# Substitutions in a nanobody designed against a four-helix bundle

The starting design is a 119-residue nanobody modelled against the helices of a four-helix bundle copper-binding protein from Glomeromycetes. Nothing here has been measured in a lab: structures and outcomes are all computed.

Target: MAQTSKSNFEQMKYCMDSSAACLNCAEHASDEGCARTCRINAELASCTAKLMSLNAPQLNTLIDLTIKSSKECAEMCIKHKNDHCQTCAHSCQNLAQSLRQVTE

Starting nanobody: QVQLAETGGGLVQPGGARTLSCAASESISSFDYMGWYRQAPGKPRELVAEISSEGNIFYGDSLKGRFTISRDNAANTVNLQMNNLAPEDTALYYCNAVRFRGIRLSTYWGQGTQVTVSS

A model of the two together, with the target as the first chain:
Amino acid sequence: MAQTSKSNFEQMKYCMDSSAACLNCAEHASDEGCARTCRINAELASCTAKLMSLNAPQLNTLIDLTIKSSKECAEMCIKHKNDHCQTCAHSCQNLAQSLRQVTE
Amino acid sequence: QVQLAETGGGLVQPGGARTLSCAASESISSFDYMGWYRQAPGKPRELVAEISSEGNIFYGDSLKGRFTISRDNAANTVNLQMNNLAPEDTALYYCNAVRFRGIRLSTYWGQGTQVTVSS
């Protein structure tokens, strides 16, 4: 499918952008719950990008997990008004939206 | 089988307002989040607004604060108030609901309701 190769690269970019934003948020967050949630999501997002490049058989399950993790991260971070949490929240929301397109 | 039914579409003049309503065949509280998406001809579907079961809201980037999403648990609807409508808002508007069972994601879509802003 033509969508598969282009969509994977775009989704992989969202994964890496969200991973970076989450790590930045975790390094600057004053709320340990937010920081831990961001660190977890950074790992799942990075892993998702890697498994997309491999077309791994586990990808669909990992994508669902990463959507859930990204939504949880976004909902945690949106509650904090500082710039790094807001940036992370929107990056995680964007990743979740992008990954849903792959599963639909 | 989950069913989502959109109402409130139609023709509206520029600068006008409209409220879209999404009724669900089961309790809206059973979903982890619900929202509104739109798709103009020849464009990809885009998020308009999304509300979680905890009440957290995300809006799409292009809306400039003109749209408000809300839940009405008594009516069992998720509503989208659209203000100051412009021709660029012309699209088919879809209701969406998402539920997780463990890590498995289930997604549900309505049939859509057309909003047309005259130019």
């Amino acid at each position: 499918m033509a969508q598969t190769s282009k969509s994977n690269f775009e989704q992989m970019k969202y994964c890496m952008d969200s991973s970076a934003a989450c790590l930045n948020c975790a390094e600057h967050a004053s709320d340990e719950g937010c920081a831990r949630t961001c660190r977890i999501n950074a790992e799942l997002a990075s892993c998702t990008a890697k498994l997309m490049s491999l077309n791994a058989p586990q990808l669909n399950t990992l994508i669902d997990l990463t959507i859930k993790s990204s939504k949880e991260c976004a909902e945690m971070c949106i509650k904090h008004k500082n710039d790094h949490c807001q940036t992370c929240a929107h990056s995680c929301q964007n990743l979740a939206q992008s990954l849903r397109q792959v599963t639909e | 089988q989950v069913q989502l039914a959109e109402t409130g579409g139609g023709l509206v003049q520029p600068g006008g307002a409209r409220t879209l309503s999404c009724a669900a065949s089961e309790s809206i509280s059973s979903f982890d989040y619900m929202g509104w998406y739109r798709q103009a001809p020849g464009k990809p579907r885009e998020l308009v607004a999304e509300i979680s079961s905890e009440g957290n809201i995300f809006y799409g980037d292009s809306l400039k604060g003109r749209f408000t999403i809300s839940r009405d648990n008594a009516a069992n609807t998720v509503n989208l108030q659209m203000n100051n409508l412009a021709p660029e808002d012309t699209a088919l508007y879809y209701c969406n609901a998402v539920r997780f069972r463990g890590i498995r994601l289930s997604t549900y879509w309505g049939q859509g309701t057309q909003v047309t802003v005259s130019s």

Numbering is sequential along each chain, and residues belong to the nanobody unless marked as the target's. CDR3 lies over target Leu65, Ile67 and Lys68. Tyr33 in CDR1 and Glu50 in CDR2 meet target Lys71, while other CDR2 residues cover the region around target Glu75 and Ile78. The framework reaches target Gln97, Arg100 and Glu104. This design is the current lead until a variant outranks it.

## Round 1: Phe100 to Val, Ile103 to Val, Thr107 to Gly

This CDR3 trio comes out behind in the prediction. Phe100 touches target Ile67 and Lys68, but the smaller valine reaches only the lysine. Val103 still meets target Leu65, and Gly107 makes no steady contact. Reduced packing may be responsible, though no substitution is isolated.

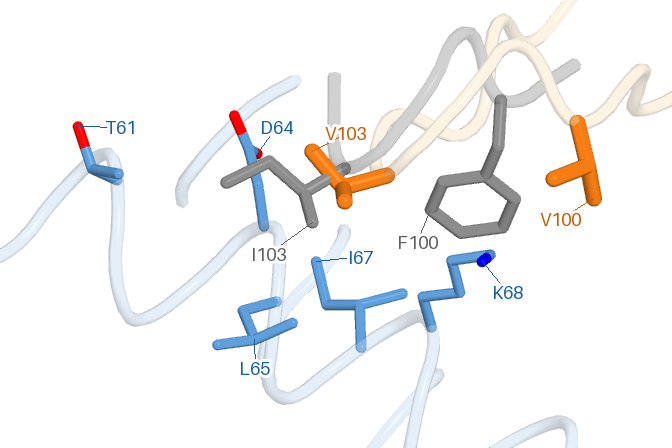
Ile103 to Val and Phe100 to Val near target Leu65, Ile67 and Lys68, with old side chains gray, new ones orange and target residues blue. The close-ups each come from a single predicted structure, whose polar contacts are dashed; the description keeps to bonds found in a majority of the models.

## Round 2: Arg104 to Asn

Predicted affinity falls. Arg104 in CDR3 only grazes target Asp64, and asparagine has no lasting contact. Ile103 also leaves target Leu65, so the arginine may help position the loop through attraction to the aspartate.

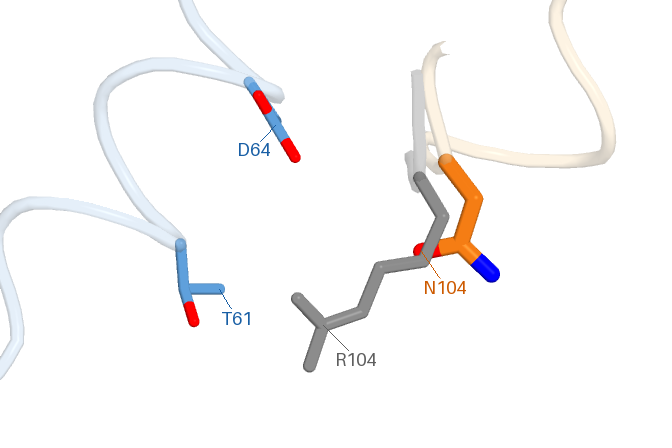
Arg104 to Asn beside target Thr61 and Asp64.

## Round 3: Tyr33 to Asp, Ser52 to Ile, Val98 to Ser

Computed binding drops sharply, with no reliable pose to inspect. The substitutions remove the ring resting on target Lys71 and the hydroxyl bonded to target Glu75. Either could matter, as could the new serine in CDR3.

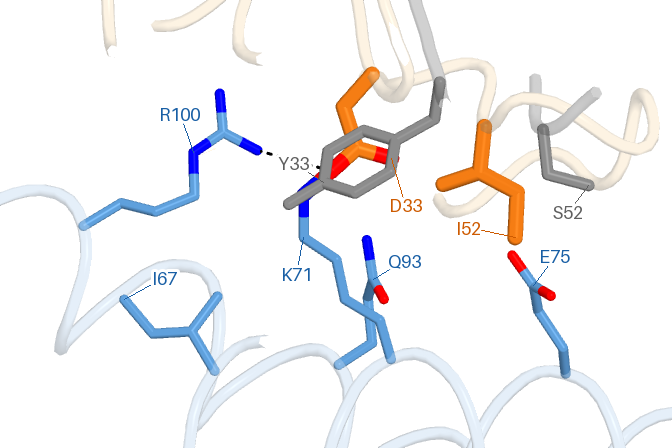
Tyr33 to Asp and Ser52 to Ile near target Lys71 and Glu75.

## Round 4: Tyr33 to Leu, Thr107 to Asp

The pair is a much poorer predicted binder. Leu33 still lies against target Lys71, and Asp107 gains a salt bridge to target Arg100. However, Tyr37 and Glu50 lose hydrogen bonds to target Gln97, and Ser52 loses its bond to target Glu75, suggesting a wider disturbance.

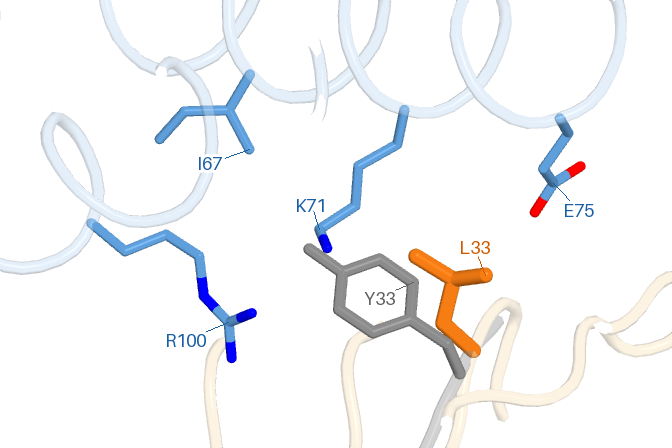
Tyr33 to Leu among target Ile67, Lys71, Glu75 and Arg100.

## Round 5: Ser52 to Asp, Asn56 to Lys, Leu105 to Val

This variant is far inferior by the score, and its placement is uncertain. In CDR2, Asp52 would bring negative charge to target Glu75, and Lys56 positive charge near target Lys79. Repulsion is plausible but cannot be separated from the CDR3 change.

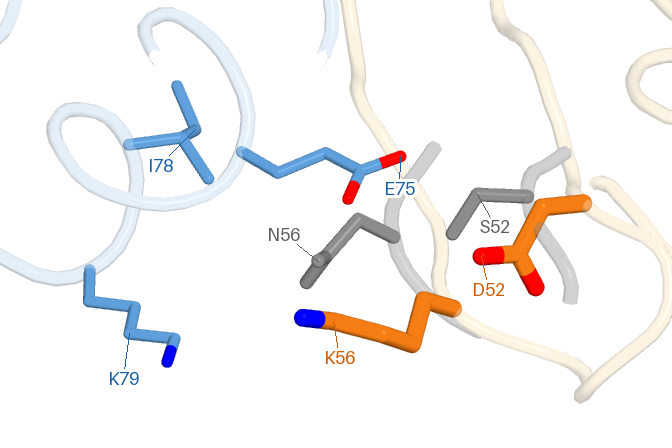
Asn56 to Lys and Ser52 to Asp near target Glu75, Ile78 and Lys79.

## Round 6: Ser52 to Leu, Glu54 to Asp

Computed binding goes down. Leucine touches target Glu75 but cannot hydrogen bond as serine does. The shorter Asp54 loses a salt bridge to target Lys79 while staying near the like-charged target Glu75, so both CDR2 changes could be costly.

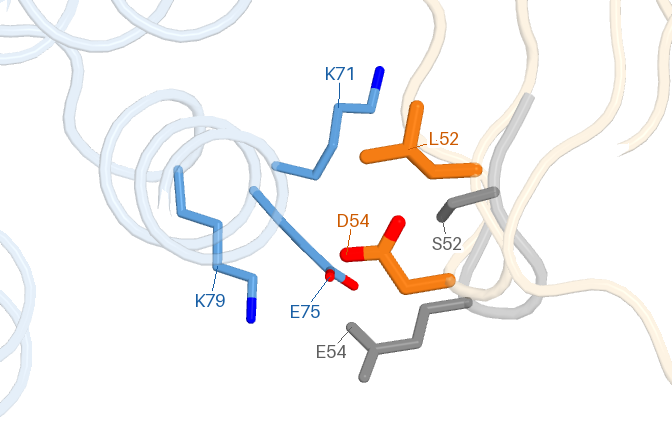
Glu54 to Asp and Ser52 to Leu near target Glu75 and Lys79.

## Round 7: Val98 to Leu

Predicted affinity rises, making this the current lead. Valine at this CDR3 position hardly reaches target Arg100, whereas leucine packs against both it and target Lys71. Their long hydrocarbon stems probably suit a nonpolar neighbor. Tyr33 also gains a hydrogen bond to target Glu75. The gain comes despite losing the Arg45 salt bridge to target Glu104 and the Glu50 bond to target Gln97.

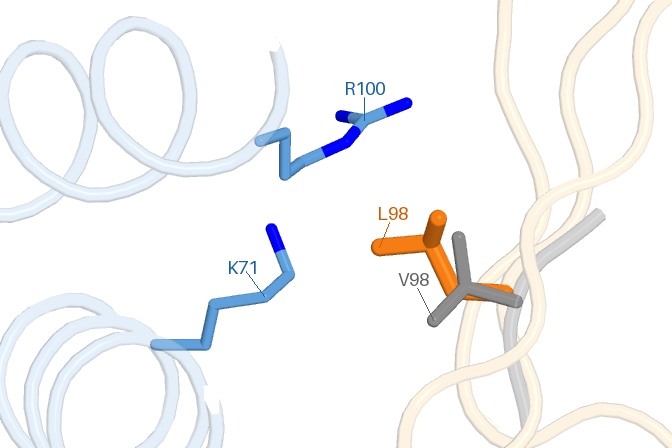
Val98 to Leu with target Lys71 and Arg100.

## Round 8: Glu54 to Arg, Ile103 to Val

The pair comes out ahead in the prediction and is carried forward. Arg54 replaces a like-charge encounter with a salt bridge to target Glu75, while Val103 keeps the contact with target Leu65. The charge reversal is the likelier cause, though it is not tested alone.

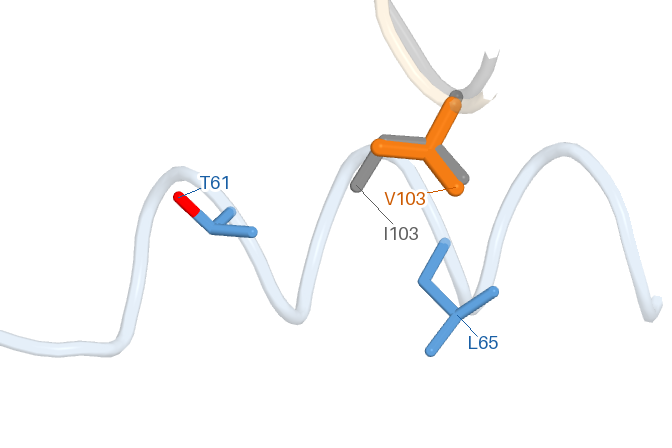
Ile103 to Val beside target Thr61 and Leu65.

## Round 9: Tyr33 to Arg, Val103 to Ala, Leu105 to Phe

Predicted affinity falls steeply, and no dependable pose emerges. Arg33 would place a positive charge where tyrosine lies against target Lys71. The CDR3 substitutions also resize the side chains touching target Leu65 and Ile67, leaving the cause open.

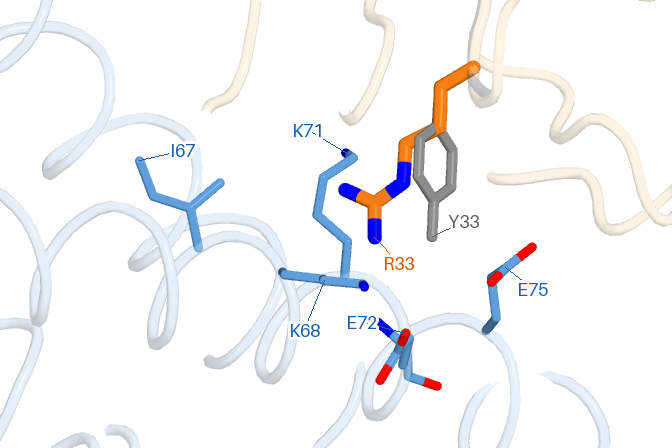
Tyr33 to Arg, overlaid on the earlier pose, near target Lys71 and Glu75.

## Round 10: Ser52 to Lys

Lysine makes a poorer predicted binder. It trades serine's hydrogen bond for a salt bridge to the same target Glu75, and distant Phe100 slips off target Ile67. A small hydroxyl seems to fit here better than a long side chain, even one of complementary charge.

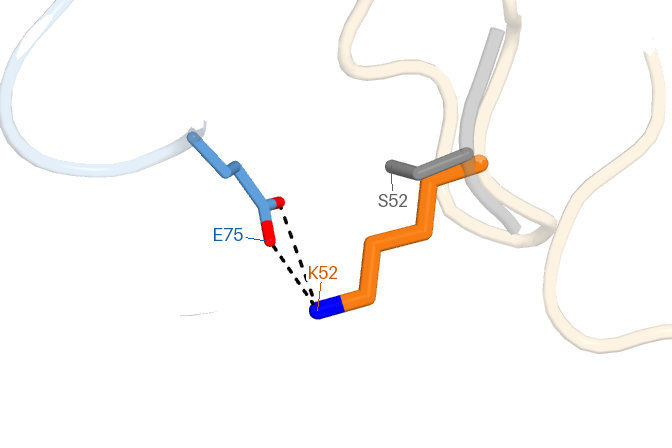
Ser52 to Lys beside target Glu75.

## Round 11: Glu50 to Asn, Leu98 to Gln, Thr107 to His

These three come out far behind in the prediction, without a trustworthy pose. Asn50 cannot form the salt bridge to target Lys71, and Gln98 turns that lysine's nonpolar neighbor polar. Both may hurt, and the histidine's share is unknown.

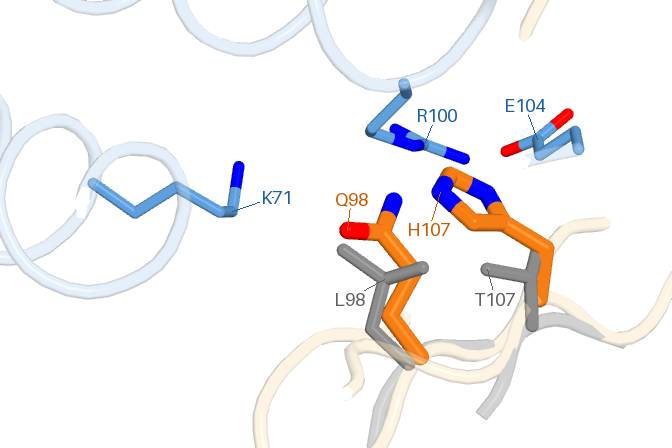
Leu98 to Gln and Thr107 to His, overlaid on the earlier pose, near target Lys71, Arg100 and Glu104.

## Round 12: Tyr33 to Phe, Thr107 to His

The variant is inferior by the score. Phenylalanine keeps the packing on target Lys71 but lacks the hydroxyl for target Glu75. His107 adds hydrogen bonds to target Arg100, Thr103 and Glu104, while framework Trp109 loses its bond to that glutamate. The new bonds apparently fail to cover the losses.

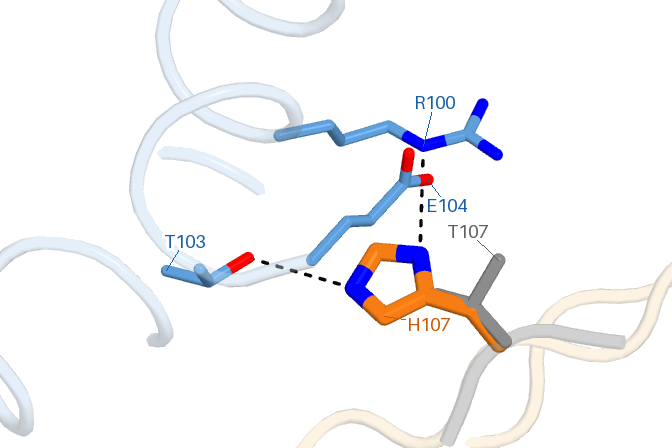
Thr107 to His near target Arg100, Thr103 and Glu104.

## Round 13: Val103 to Gly

Predicted affinity is about unchanged, so valine stays. Glycine gives up target Leu65, and the Gly102 backbone bond to target Lys68 and the Glu50 bond to target Gln93 disappear. Leu105 picks up target Asp64. This side chain appears dispensable, perhaps because the loop can resettle.

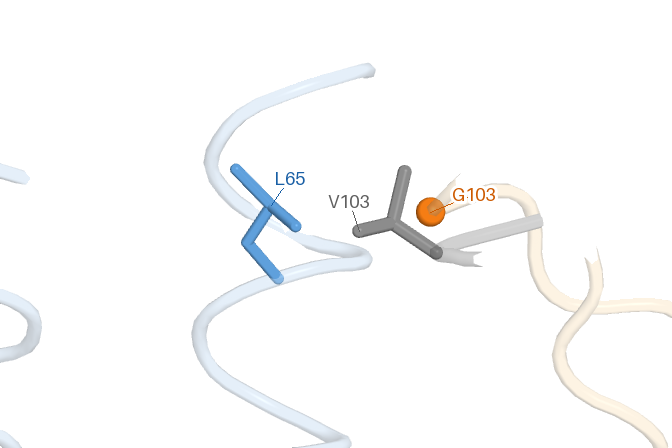
Val103 to Gly beside target Leu65.

## Round 14: Tyr33 to Phe, Phe58 to Leu, Asn96 to Tyr

Computed binding goes down heavily. Phe33 again lacks the bond to target Glu75, and Leu58 in CDR2 keeps target Ile78, His90 and Gln93 but misses target Ala89. Tyr96 in CDR3 only brushes target Arg100, which loses hydrogen bonds from both Asn96 and Tyr37. These losses may add up.

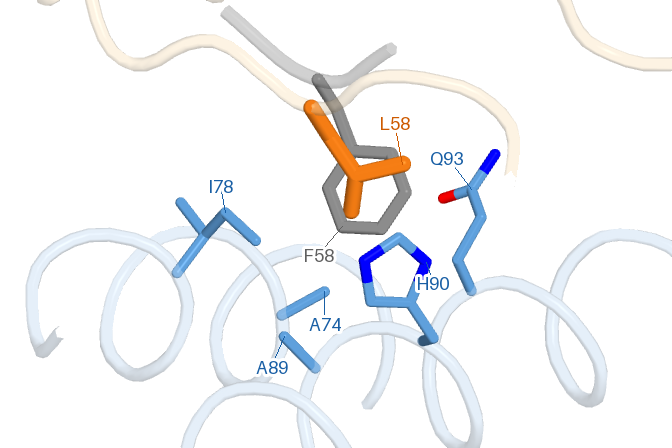
Phe58 to Leu among target Ile78, Ala89, His90 and Gln93.

## Round 15: Asn56 to Val, Ile57 to Ala, Thr107 to Ser

This combination is a better predicted binder and becomes the current lead. Val56 extends asparagine's packing on target Glu75 to target Lys79. Ser107 keeps threonine's contact with target Glu104 and adds hydrogen bonds to it and target Arg100. Position 57 barely reaches target Ile78 either way. Both gains are plausible contributors, but neither is isolated.

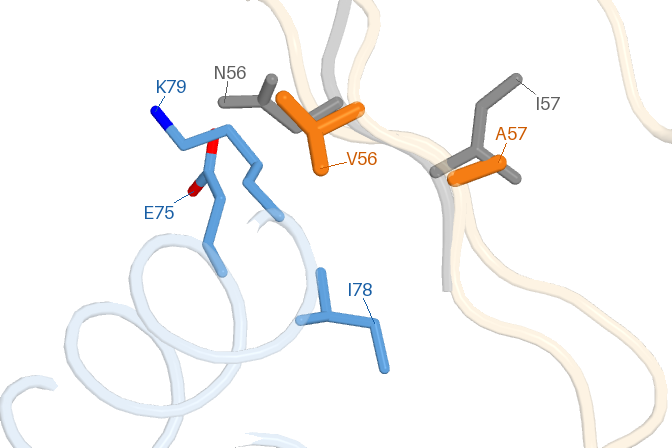
Asn56 to Val and Ile57 to Ala near target Glu75, Ile78 and Lys79.

## Round 16: Ser107 to Arg

Arginine is far inferior by the score. It forms a salt bridge with target Glu104, but replaces serine's hydrogen bond to target Arg100 with a close like charge. Val56 also leaves target Lys79, and Phe58 leaves target Ala89. Repulsion and bulk probably shift the nanobody.

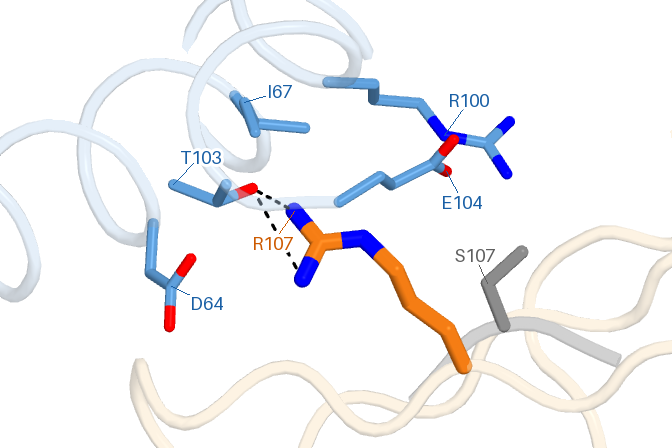
Ser107 to Arg near target Arg100, Thr103 and Glu104.

## Round 17: Tyr33 to Phe, Asn96 to Arg

Predicted affinity falls a long way. Arg96 reaches target Glu104 but puts positive charge against target Arg100, where asparagine makes a hydrogen bond. Phe33 forfeits the bond to target Glu75, and Phe58 moves off target Ala89 and His90. The pattern resembles the previous round, although both substitutions may contribute.

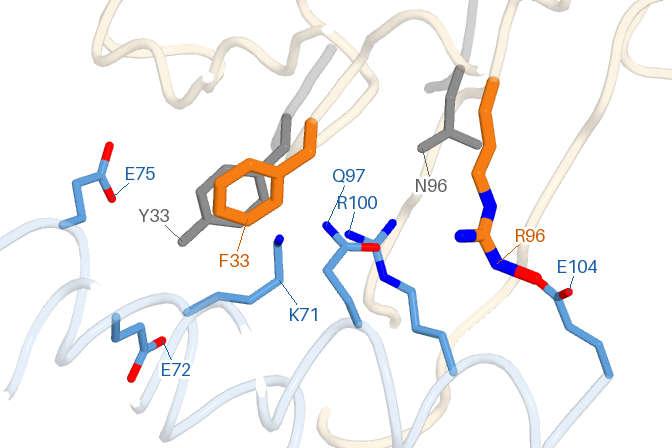
Tyr33 to Phe and Asn96 to Arg near target Lys71, Glu75, Arg100 and Glu104.

## Round 18: Glu50 to Asn, Asn96 to Tyr, Ser107 to Gly

The result is a much poorer predicted binder with no convincing pose. It removes the charge paired with target Lys71 and two small hydrogen-bonding partners of target Arg100, so several polar contacts probably fail together.

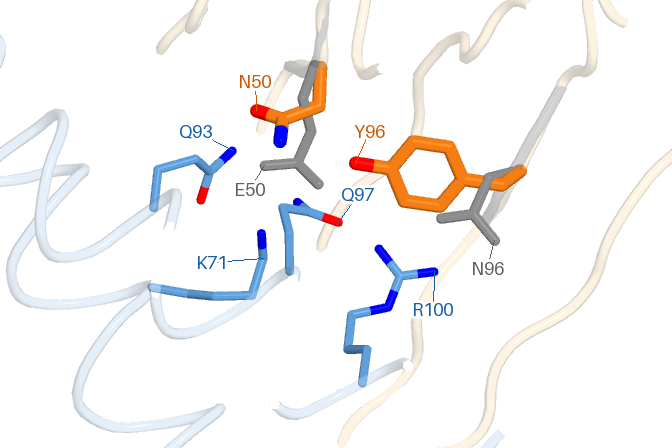
Glu50 to Asn and Asn96 to Tyr, overlaid on the earlier pose, near target Lys71, Gln93 and Arg100.

## The final design

The best design comes from round 15, carrying Glu54 to Arg, Asn56 to Val, Ile57 to Ala, Val98 to Leu, Ile103 to Val and Thr107 to Ser. It is far ahead of the start in the prediction, with a confidently modelled interface.

Final nanobody: QVQLAETGGGLVQPGGARTLSCAASESISSFDYMGWYRQAPGKPRELVAEISSRGVAFYGDSLKGRFTISRDNAANTVNLQMNNLAPEDTALYYCNALRFRGVRLSSYWGQGTQVTVSS

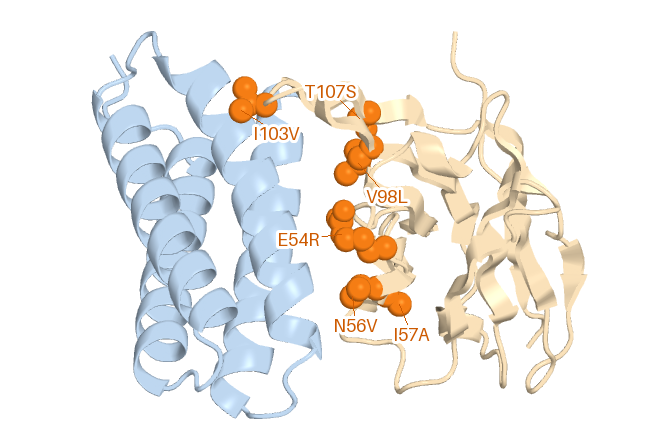
The final complex, with the target pale blue, the nanobody pale orange and side chains that differ from the start as orange spheres.

## What this target wants from a binder

The predictions favor an interface built around target Lys71, Glu75 and Arg100. Leu98 packs against both basic residues and gives the only isolated gain. Target Lys71 also takes the ring of Tyr33 and the negative charge of Glu50. Target Glu75 suits hydroxyls at 33 and 52, a positive charge at 54 and a small nonpolar residue at 56. Target Arg100 suits neutral hydrogen-bonding partners: Tyr37, Asn96 and Ser107. Aromatic Phe58 and Phe100 cover the patches around target Ile78 and Ile67, while position 103 tolerates losing its side chain.

The predictions disfavor bulk at 52, negative charge beside target Glu75, positive charge beside target Arg100 and asparagine in place of Arg104. Every variant replacing Tyr33, Glu50 or Asn96 also falls behind, though always with other substitutions present. A new salt bridge is not enough when it displaces a small, well-placed hydrogen bond.